A methionine near the C-terminus of the target, a DUF7674 family protein from Bdellovibrio bacteriovorus, lay among aromatic side chains of the starting design, an 85-residue minibinder with two helices. All structures and outcomes described here came from prediction, and no binding was measured experimentally.

Target: MSSGIDTLNLQVVIKRLLKTYPAFYGPIVKDAHDWIMEDGEILLVLLFGAMGSVIREKTIALELDGFEDVFQLMEEFAISGDDSLSAAVLTGFMESVFNYGKGYDPKFLACLLGPKSREFLVGWERMHGNSSSWLEVDEKG

Starting design: MADDLDDDDDEDLFGGFPKWYVEAFMARLRQVKKAREQKQKKARLKAAADDHDHDHDDDPDEALEEFERRHENAIEEFYVLIFNF

Here is the predicted structure of the unmutated complex.
């Protein structure tokens, strides 16, 4: 059953993120004011975008340890999280990590994508009129 | 009654994109707007209450803000394509 716990709450999500990839401590804890508003509203898309920025920095530095686990967790959140968490993974994290250009080329990470994340990015490329061939995996031959 | 392949819920397309895709972008736009409004309000309140600022060298947030602005432009273009904003 792929629909994980229906009510993944913020605490569970954060604990799993930090356990999977400690470098997310900055965006989650140090920069909490960027995604927790003064009125208490939680802006998950912004948090996940900031975590994507961490992954961009690590990609540029070629420090790829742990990426498989990160992308697997993100795919799990996109599929089995509620709509808010799924949107945060897709329009926050994936969009941030895969926004290539001007010396940043993350396309070789496409092999780490799960199906939902890949589908989102294909749509992103279509929206911009770009080829999505770098997102095709050899699973259909 | 044969045409009730009820399908699950999200095969509807909006401008050629599935509903879940459009909803994800709408969530992003709303949240970015909320964050921007709060930053603007805080900047105005700070300017009204204080006349100095002596930590200009720490602008690590500008890289994040530029990244978010870049994505917001793409999302706004998506909205124009779908909803004629």
């Amino acid at each position: 059953m792929s629909s994980g716990i229906d009510t993944l709450n913020l605490q569970v999500v954060i604990k799993r993120l930090l356990k999977t990839y400690p470098a997310f401590y900055g965006p989650i804890v140090k920069d909490a004011h960027d995604w927790i508003m003064e009125d208490g509203e939680i802006l998950l898309v912004l948090l996940f975008g900031a975590m994507g920025s961490v992954i961009r920095e690590k990609t540029i530095a070629l420090e790829l340890d742990g990426f498989e686990d990160v992308f697997q967790l993100m795919e799990e959140f996109a599929i089995s999280g509620d709509d808010s968490l799924s949107a945060a993974v897709l329009t926050g994290f994936m969009e941030s990590v895969f926004n290539y250009g001007k010396g940043y080329d993350p396309k070789f990470l496409a092999c780490l994508l799960g199906p939902k994340s890949r589908e989102f990015l294909v749509g992103w490329e279509r929206m911009h009129g770009n080829s999505s061939s770098w997102l095709e995996v050899d699973e259909k031959g | 009654m044969a045409d009730d392949l009820d399908d699950d819920d999200d095969e509807d397309l909006f401008g050629g994109f599935p509903k879940w895709y459009v909803e994800a972008f709408m969530a992003r736009l709303r949240q970015v707007k909320k964050a921007r409004e709060q930053k603007q309000k805080k900047a105005r309140l700070k300017a009204a209450a204080d006349d100095h600022d002596h930590d200009h060298d720490d602008d690590p947030d500008e890289a994040l803000e530029e990244f978010e602005r870049r994505h917001e432009n793409a999302i706004e273009e998506f909205y124009v394509l779908i909803f004629n904003f």

That methionine, M127, formed a hydrophobic patch with target F120 and W124. The binder's first helix ran from there to an acidic target loop containing E38, D39 and E41. Each step applied several substitutions to the best design so far.

The first step, Y21R/F67V/A74G, was disfavored by the calculation. Binder Y21 had rested on target F120 and G123 and hydrogen-bonded to nearby backbone, while F67 touched target S96. Removing both rings and placing glycine in a helix may each have contributed, but the variant could not be positioned reliably.

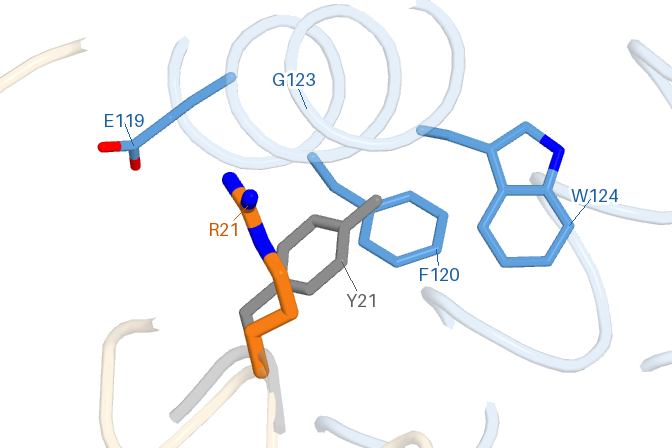
Y21R beside target F120, G123 and W124, with old side chains in gray, new ones in orange and target residues in blue. The close-ups each come from a single predicted structure, whose polar contacts are dashed; the discussion ignores those that don't recur across predictions.

A27F/Q31R/R70Q was strongly disfavored. Binder Q31 had hydrogen-bonded to the backbone of target L44 and V45, and A27 had grazed target A87. With no dependable model of the variant, crowding by the larger side chains remained a conjecture.

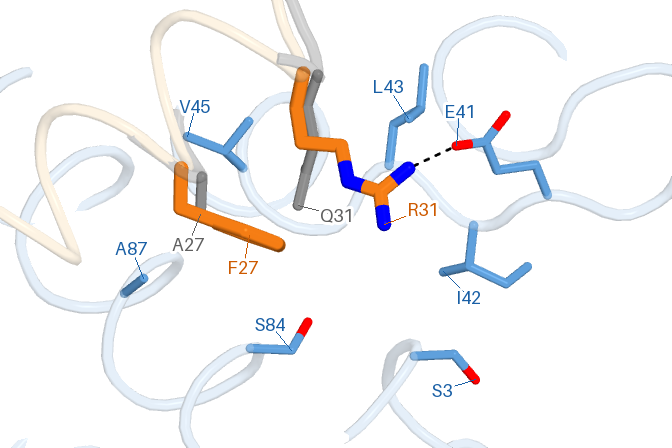
Q31R and A27F near target L43, V45 and A87.

The calculation also weighed heavily against K34E/Q38H/A74M. Binder K34 had formed salt bridges with target D39 and E41, and Q38 had bonded to the backbone of target E38. The new placement was uncertain, but glutamate would be expected to repel this loop.

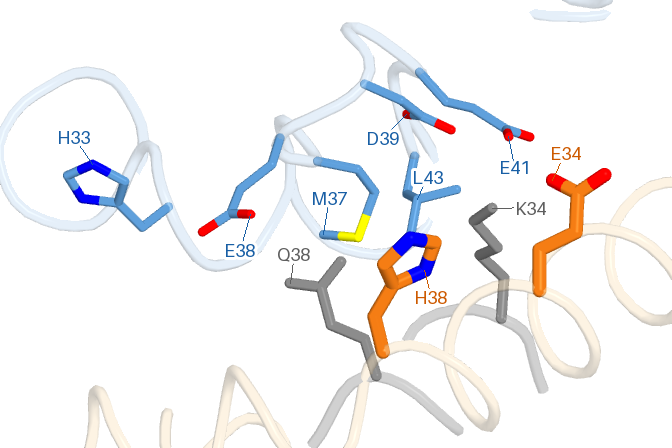
K34E and Q38H beside target E38, D39 and E41.

R28T/Q31D/R70L was disfavored and gave no clear binding mode. Binder R28 had lain across target V45 and T91 and paired with E95, a reach and charge that threonine lacks. Aspartate may also have been too short to replace the backbone bonds of Q31.

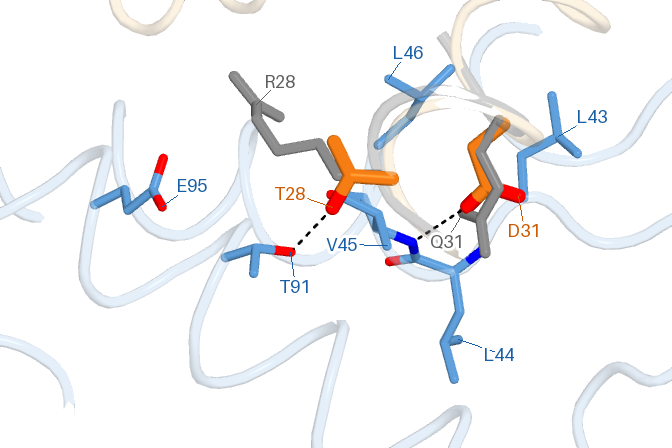
Q31D and R28T near target L44, V45, T91 and E95.

In the fifth step, the calculation disfavored W20E/Q38N/F67H. Binder W20 had covered target L90, K116, E119 and F120. Glutamate offers far less nonpolar surface, a plausible cost, although no reliable complex was available to check it.

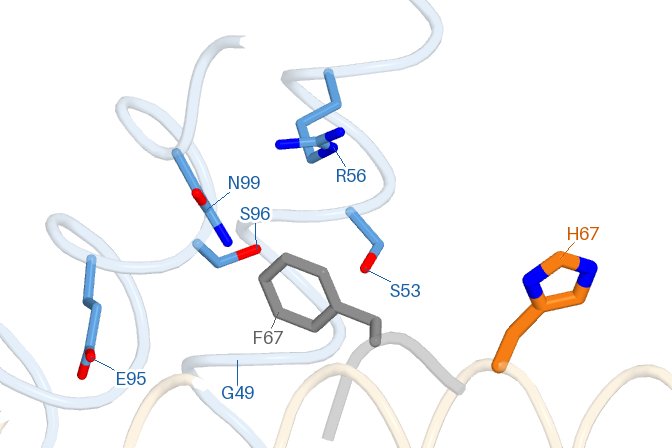
F67H near target E95, S96 and N99, with the variant superposed on the earlier design's pose.

Q38I/F67Q/E68V was likewise disfavored and left unplaced. Isoleucine has no amide to continue the bond from binder Q38 to the target loop, and glutamine removed the ring beside target S96. Binder E68 had made no stable contact.

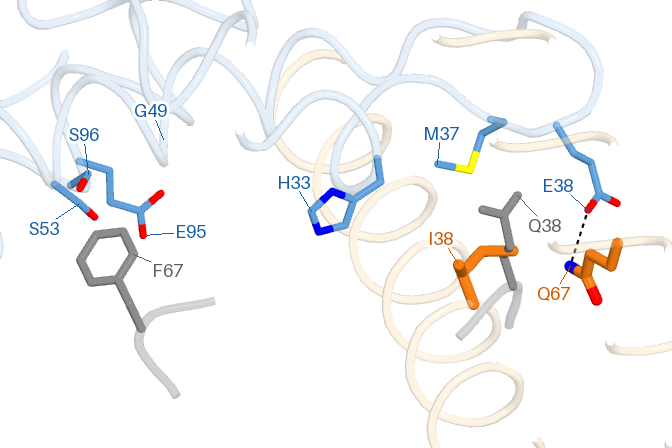
Q38I and F67Q with target M37, E38 and S96.

The calculation went against Q38N/E68I/H71N. Asparagine shortened the amide facing target E38 and replaced binder H71, which had hydrogen-bonded to target N99. Lost reach was one possible cause, but the new geometry was unresolved.

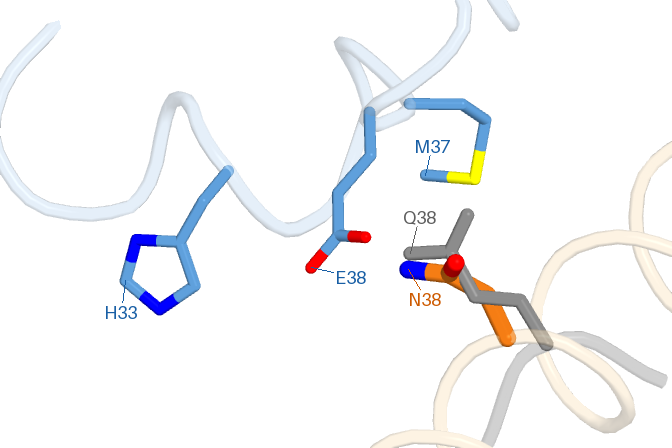
Q38N beside target H33, M37 and E38.

Y21K/F25M/E68D was disfavored. Binder F25 had nestled against target T91, F120, W124 and M127, close to Y21. Exchanging both rings for flexible chains may have loosened this cluster, and no trustworthy arrangement emerged.

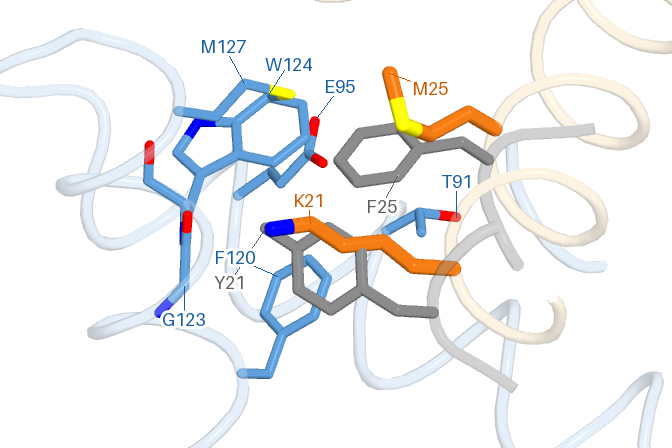
Y21K and F25M near target F120, W124 and M127.

F25M/Q31M/A74Y was also disfavored by the calculation. Methionine could not reproduce the backbone bonds of binder Q31, and tyrosine added bulk where A74 had brushed target M127 and H128. The complex was too uncertain to distinguish these effects from that of F25M.

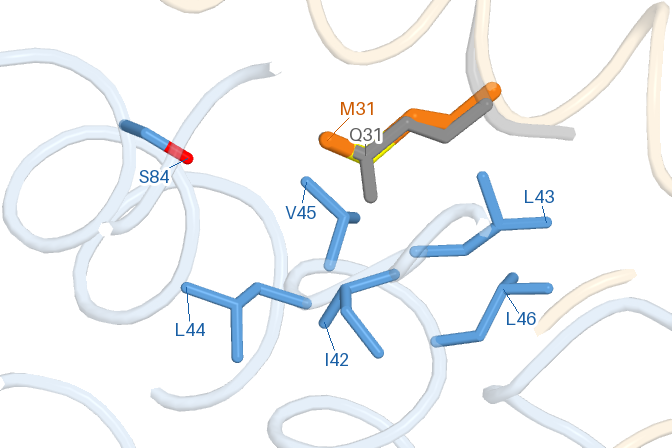
Q31M beside target L43, L44 and V45.

The tenth step, G16W/E68I/F78L, was disfavored and yielded no settled orientation. The backbone of binder G16 had bonded to target R126, and F78 had touched target M127. Tryptophan may have restricted a loop conformation accessible to glycine.

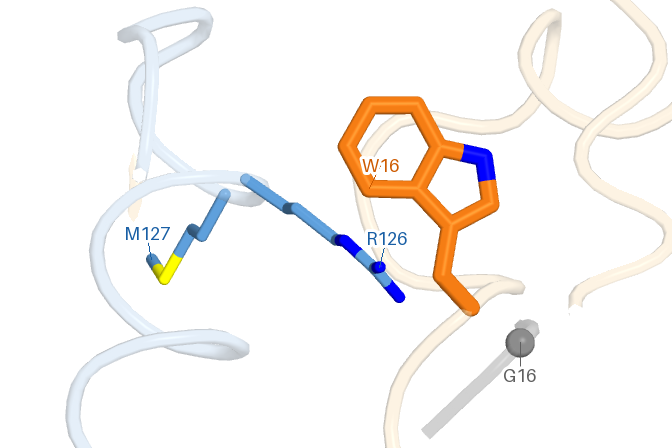
G16W near target R126 and M127.

The calculation disfavored W20K/R28N/A74S. These substitutions removed both the indole on target L90 and F120 and the charge paired with target E95. Either loss could have mattered, and the variant's position remained in doubt.

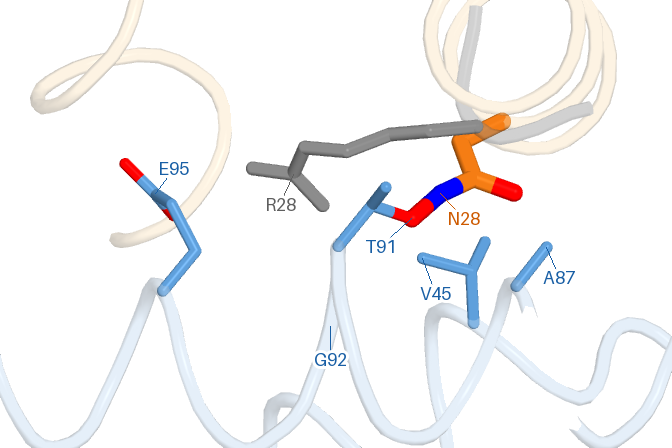
R28N near target V45, T91 and E95.

Q38L/K42Q/E68I was disfavored by a wide margin. Binder Q38 and K42 had both engaged target E38, through its backbone and carboxylate respectively. The replacements lacked the amide and the charge needed for those roles, although no credible model showed the consequence.

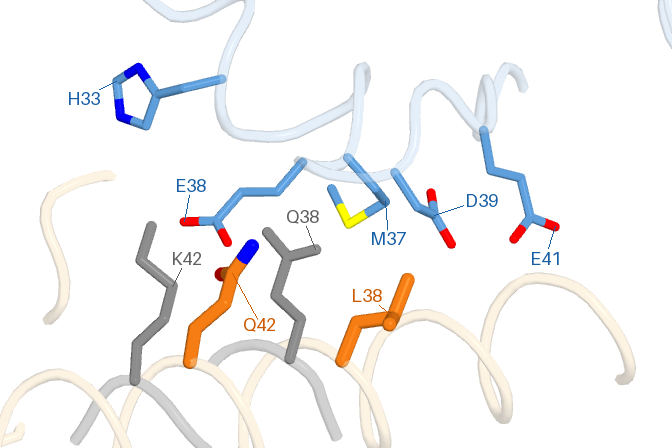
Q38L and K42Q beside target M37, E38 and D39.

E23R/Y79F/V80L was strongly favored by the calculation and became the best design so far. Binder E23 had sat near the like charge of target D83, whereas R23 lightly touched it. Y79 had made no stable contact, but F79 lay against target I28, V29 and A32. Position 80 stayed out of contact.

The binder also shifted. Its F78 left target M127 for L10, W35, I36 and I42, while its K41, F67 and R70 engaged target E38. Relieved repulsion and a ring better suited to a nonpolar surface were both reasonable explanations, but neither was tested alone.

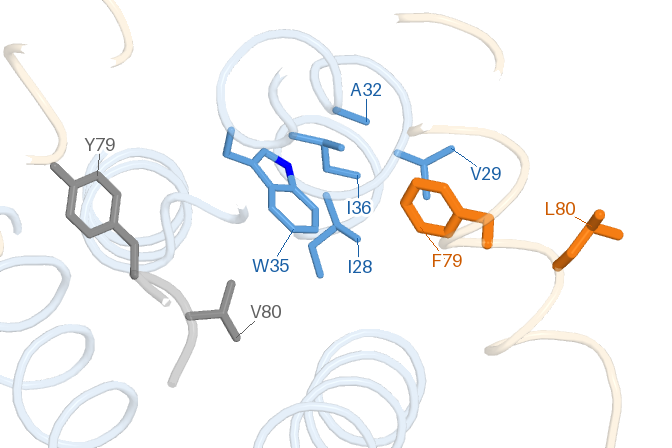
Y79F and V80L with target I28, V29 and A32, the earlier binder superposed on the variant's pose.

Applied to this design, A74Q/F78E/F85V was sharply disfavored. Binder E78 met target H128 instead of the hydrophobic site that F78 had filled, which probably suited a carboxylate poorly. Q74 lost alanine's light contact with the acidic loop, and binder K41, F67 and R70 released target E38. Position 85 had no lasting contact in either form.

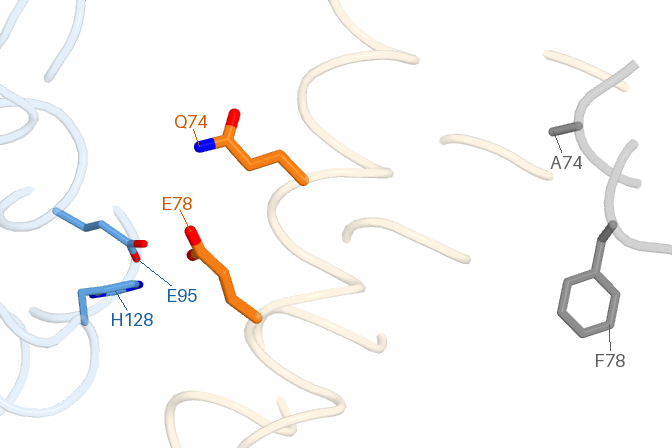
F78E and A74Q with target E95 and H128, the earlier binder superposed on the variant's pose.

The calculation strongly disfavored F17M/V32L/I82E. Binder F17 had rested on target M127, V32 had skimmed target L46, and I82 had lain against target Q11 and I14. A charge beside I14 could have been costly, but the variant had no reliable placement.

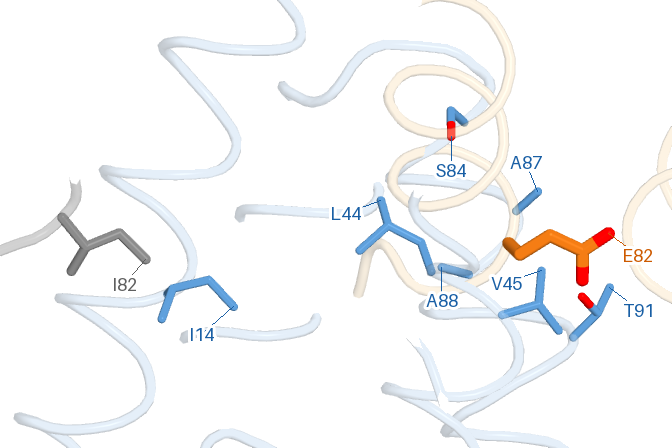
I82E with target I14, V45 and A87, the variant superposed on the earlier design's pose.

Q38L/I82A/F85Y was markedly disfavored. Binder L38 kept target M37 but lost the bond to E38, and A82 kept target Q11 but no longer reached I14. The salt bridges from binder K34 to target D39 and from R70 to target E38 also disappeared. New backbone bonds from binder A82 to target K15 and from F78 to target Q11 apparently did not compensate, and Y85 remained unengaged.

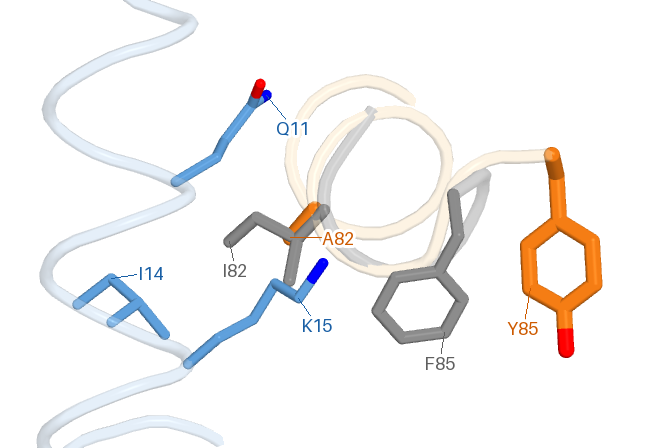
I82A and F85Y with target Q11, I14 and K15.

Y21F/F25K/N73E was favored by the calculation and was carried forward. In the shifted complex, binder Y21 had touched only target M127, and F25 had no steady partner. F21 now spread over target F120, G123, W124 and M127, while K25 lay along F120 and M127 and formed a salt bridge with target E95. Lysine plausibly suited this border between nonpolar and acidic surface, although its contribution was not isolated. Position 73 made no stable contact before or after.

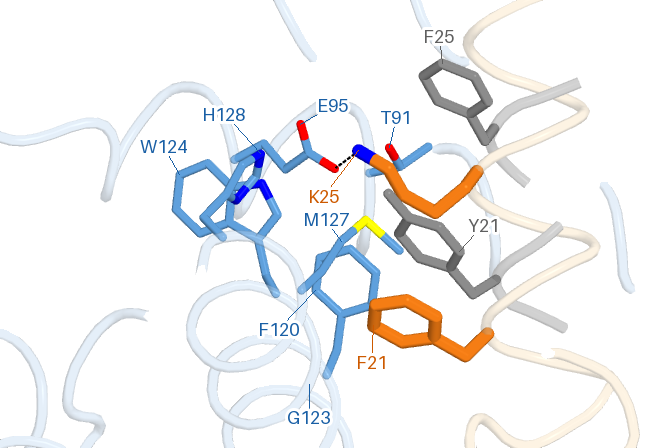
Y21F and F25K near target E95, F120, W124 and M127.

The best design overall therefore combined E23R/Y79F/V80L with Y21F/F25K/N73E. The calculation favored it greatly over the start and modelled its interface with confidence.

Final design: MADDLDDDDDEDLFGGFPKWFVRAKMARLRQVKKAREQKQKKARLKAAADDHDHDHDDDPDEALEEFERRHEEAIEEFFLLIFNF

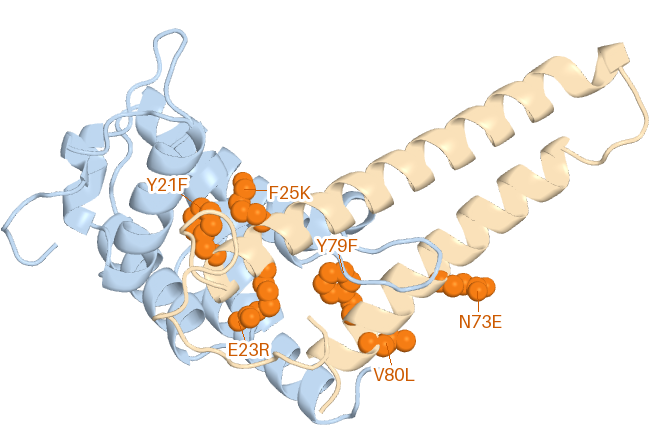
The final complex, with the target in pale blue, the binder in pale orange and side chains differing from the start as orange spheres.

Taken together, the predictions favored a binder that covered two hydrophobic regions of the target. Aromatic residues at binder positions 17, 20 and 21 occupied the surface around target F120 and M127. On the second helix, I75, F78, F79 and I82 covered the region including target L10, I14, I28, A32 and I36.

The target's acidic residues were matched by positive charge: binder R23 at D83, K25 and R28 at E95, K34 at D39 and E41, and R70 at E38. Glutamines at binder positions 31 and 38 supplied hydrogen bonds to the target backbone. With the caveat that no substitution was tested singly, the predictions argued against charge at binder positions 20, 21, 78 and 82, acidic residues facing the target's carboxylates, and replacement of either glutamine.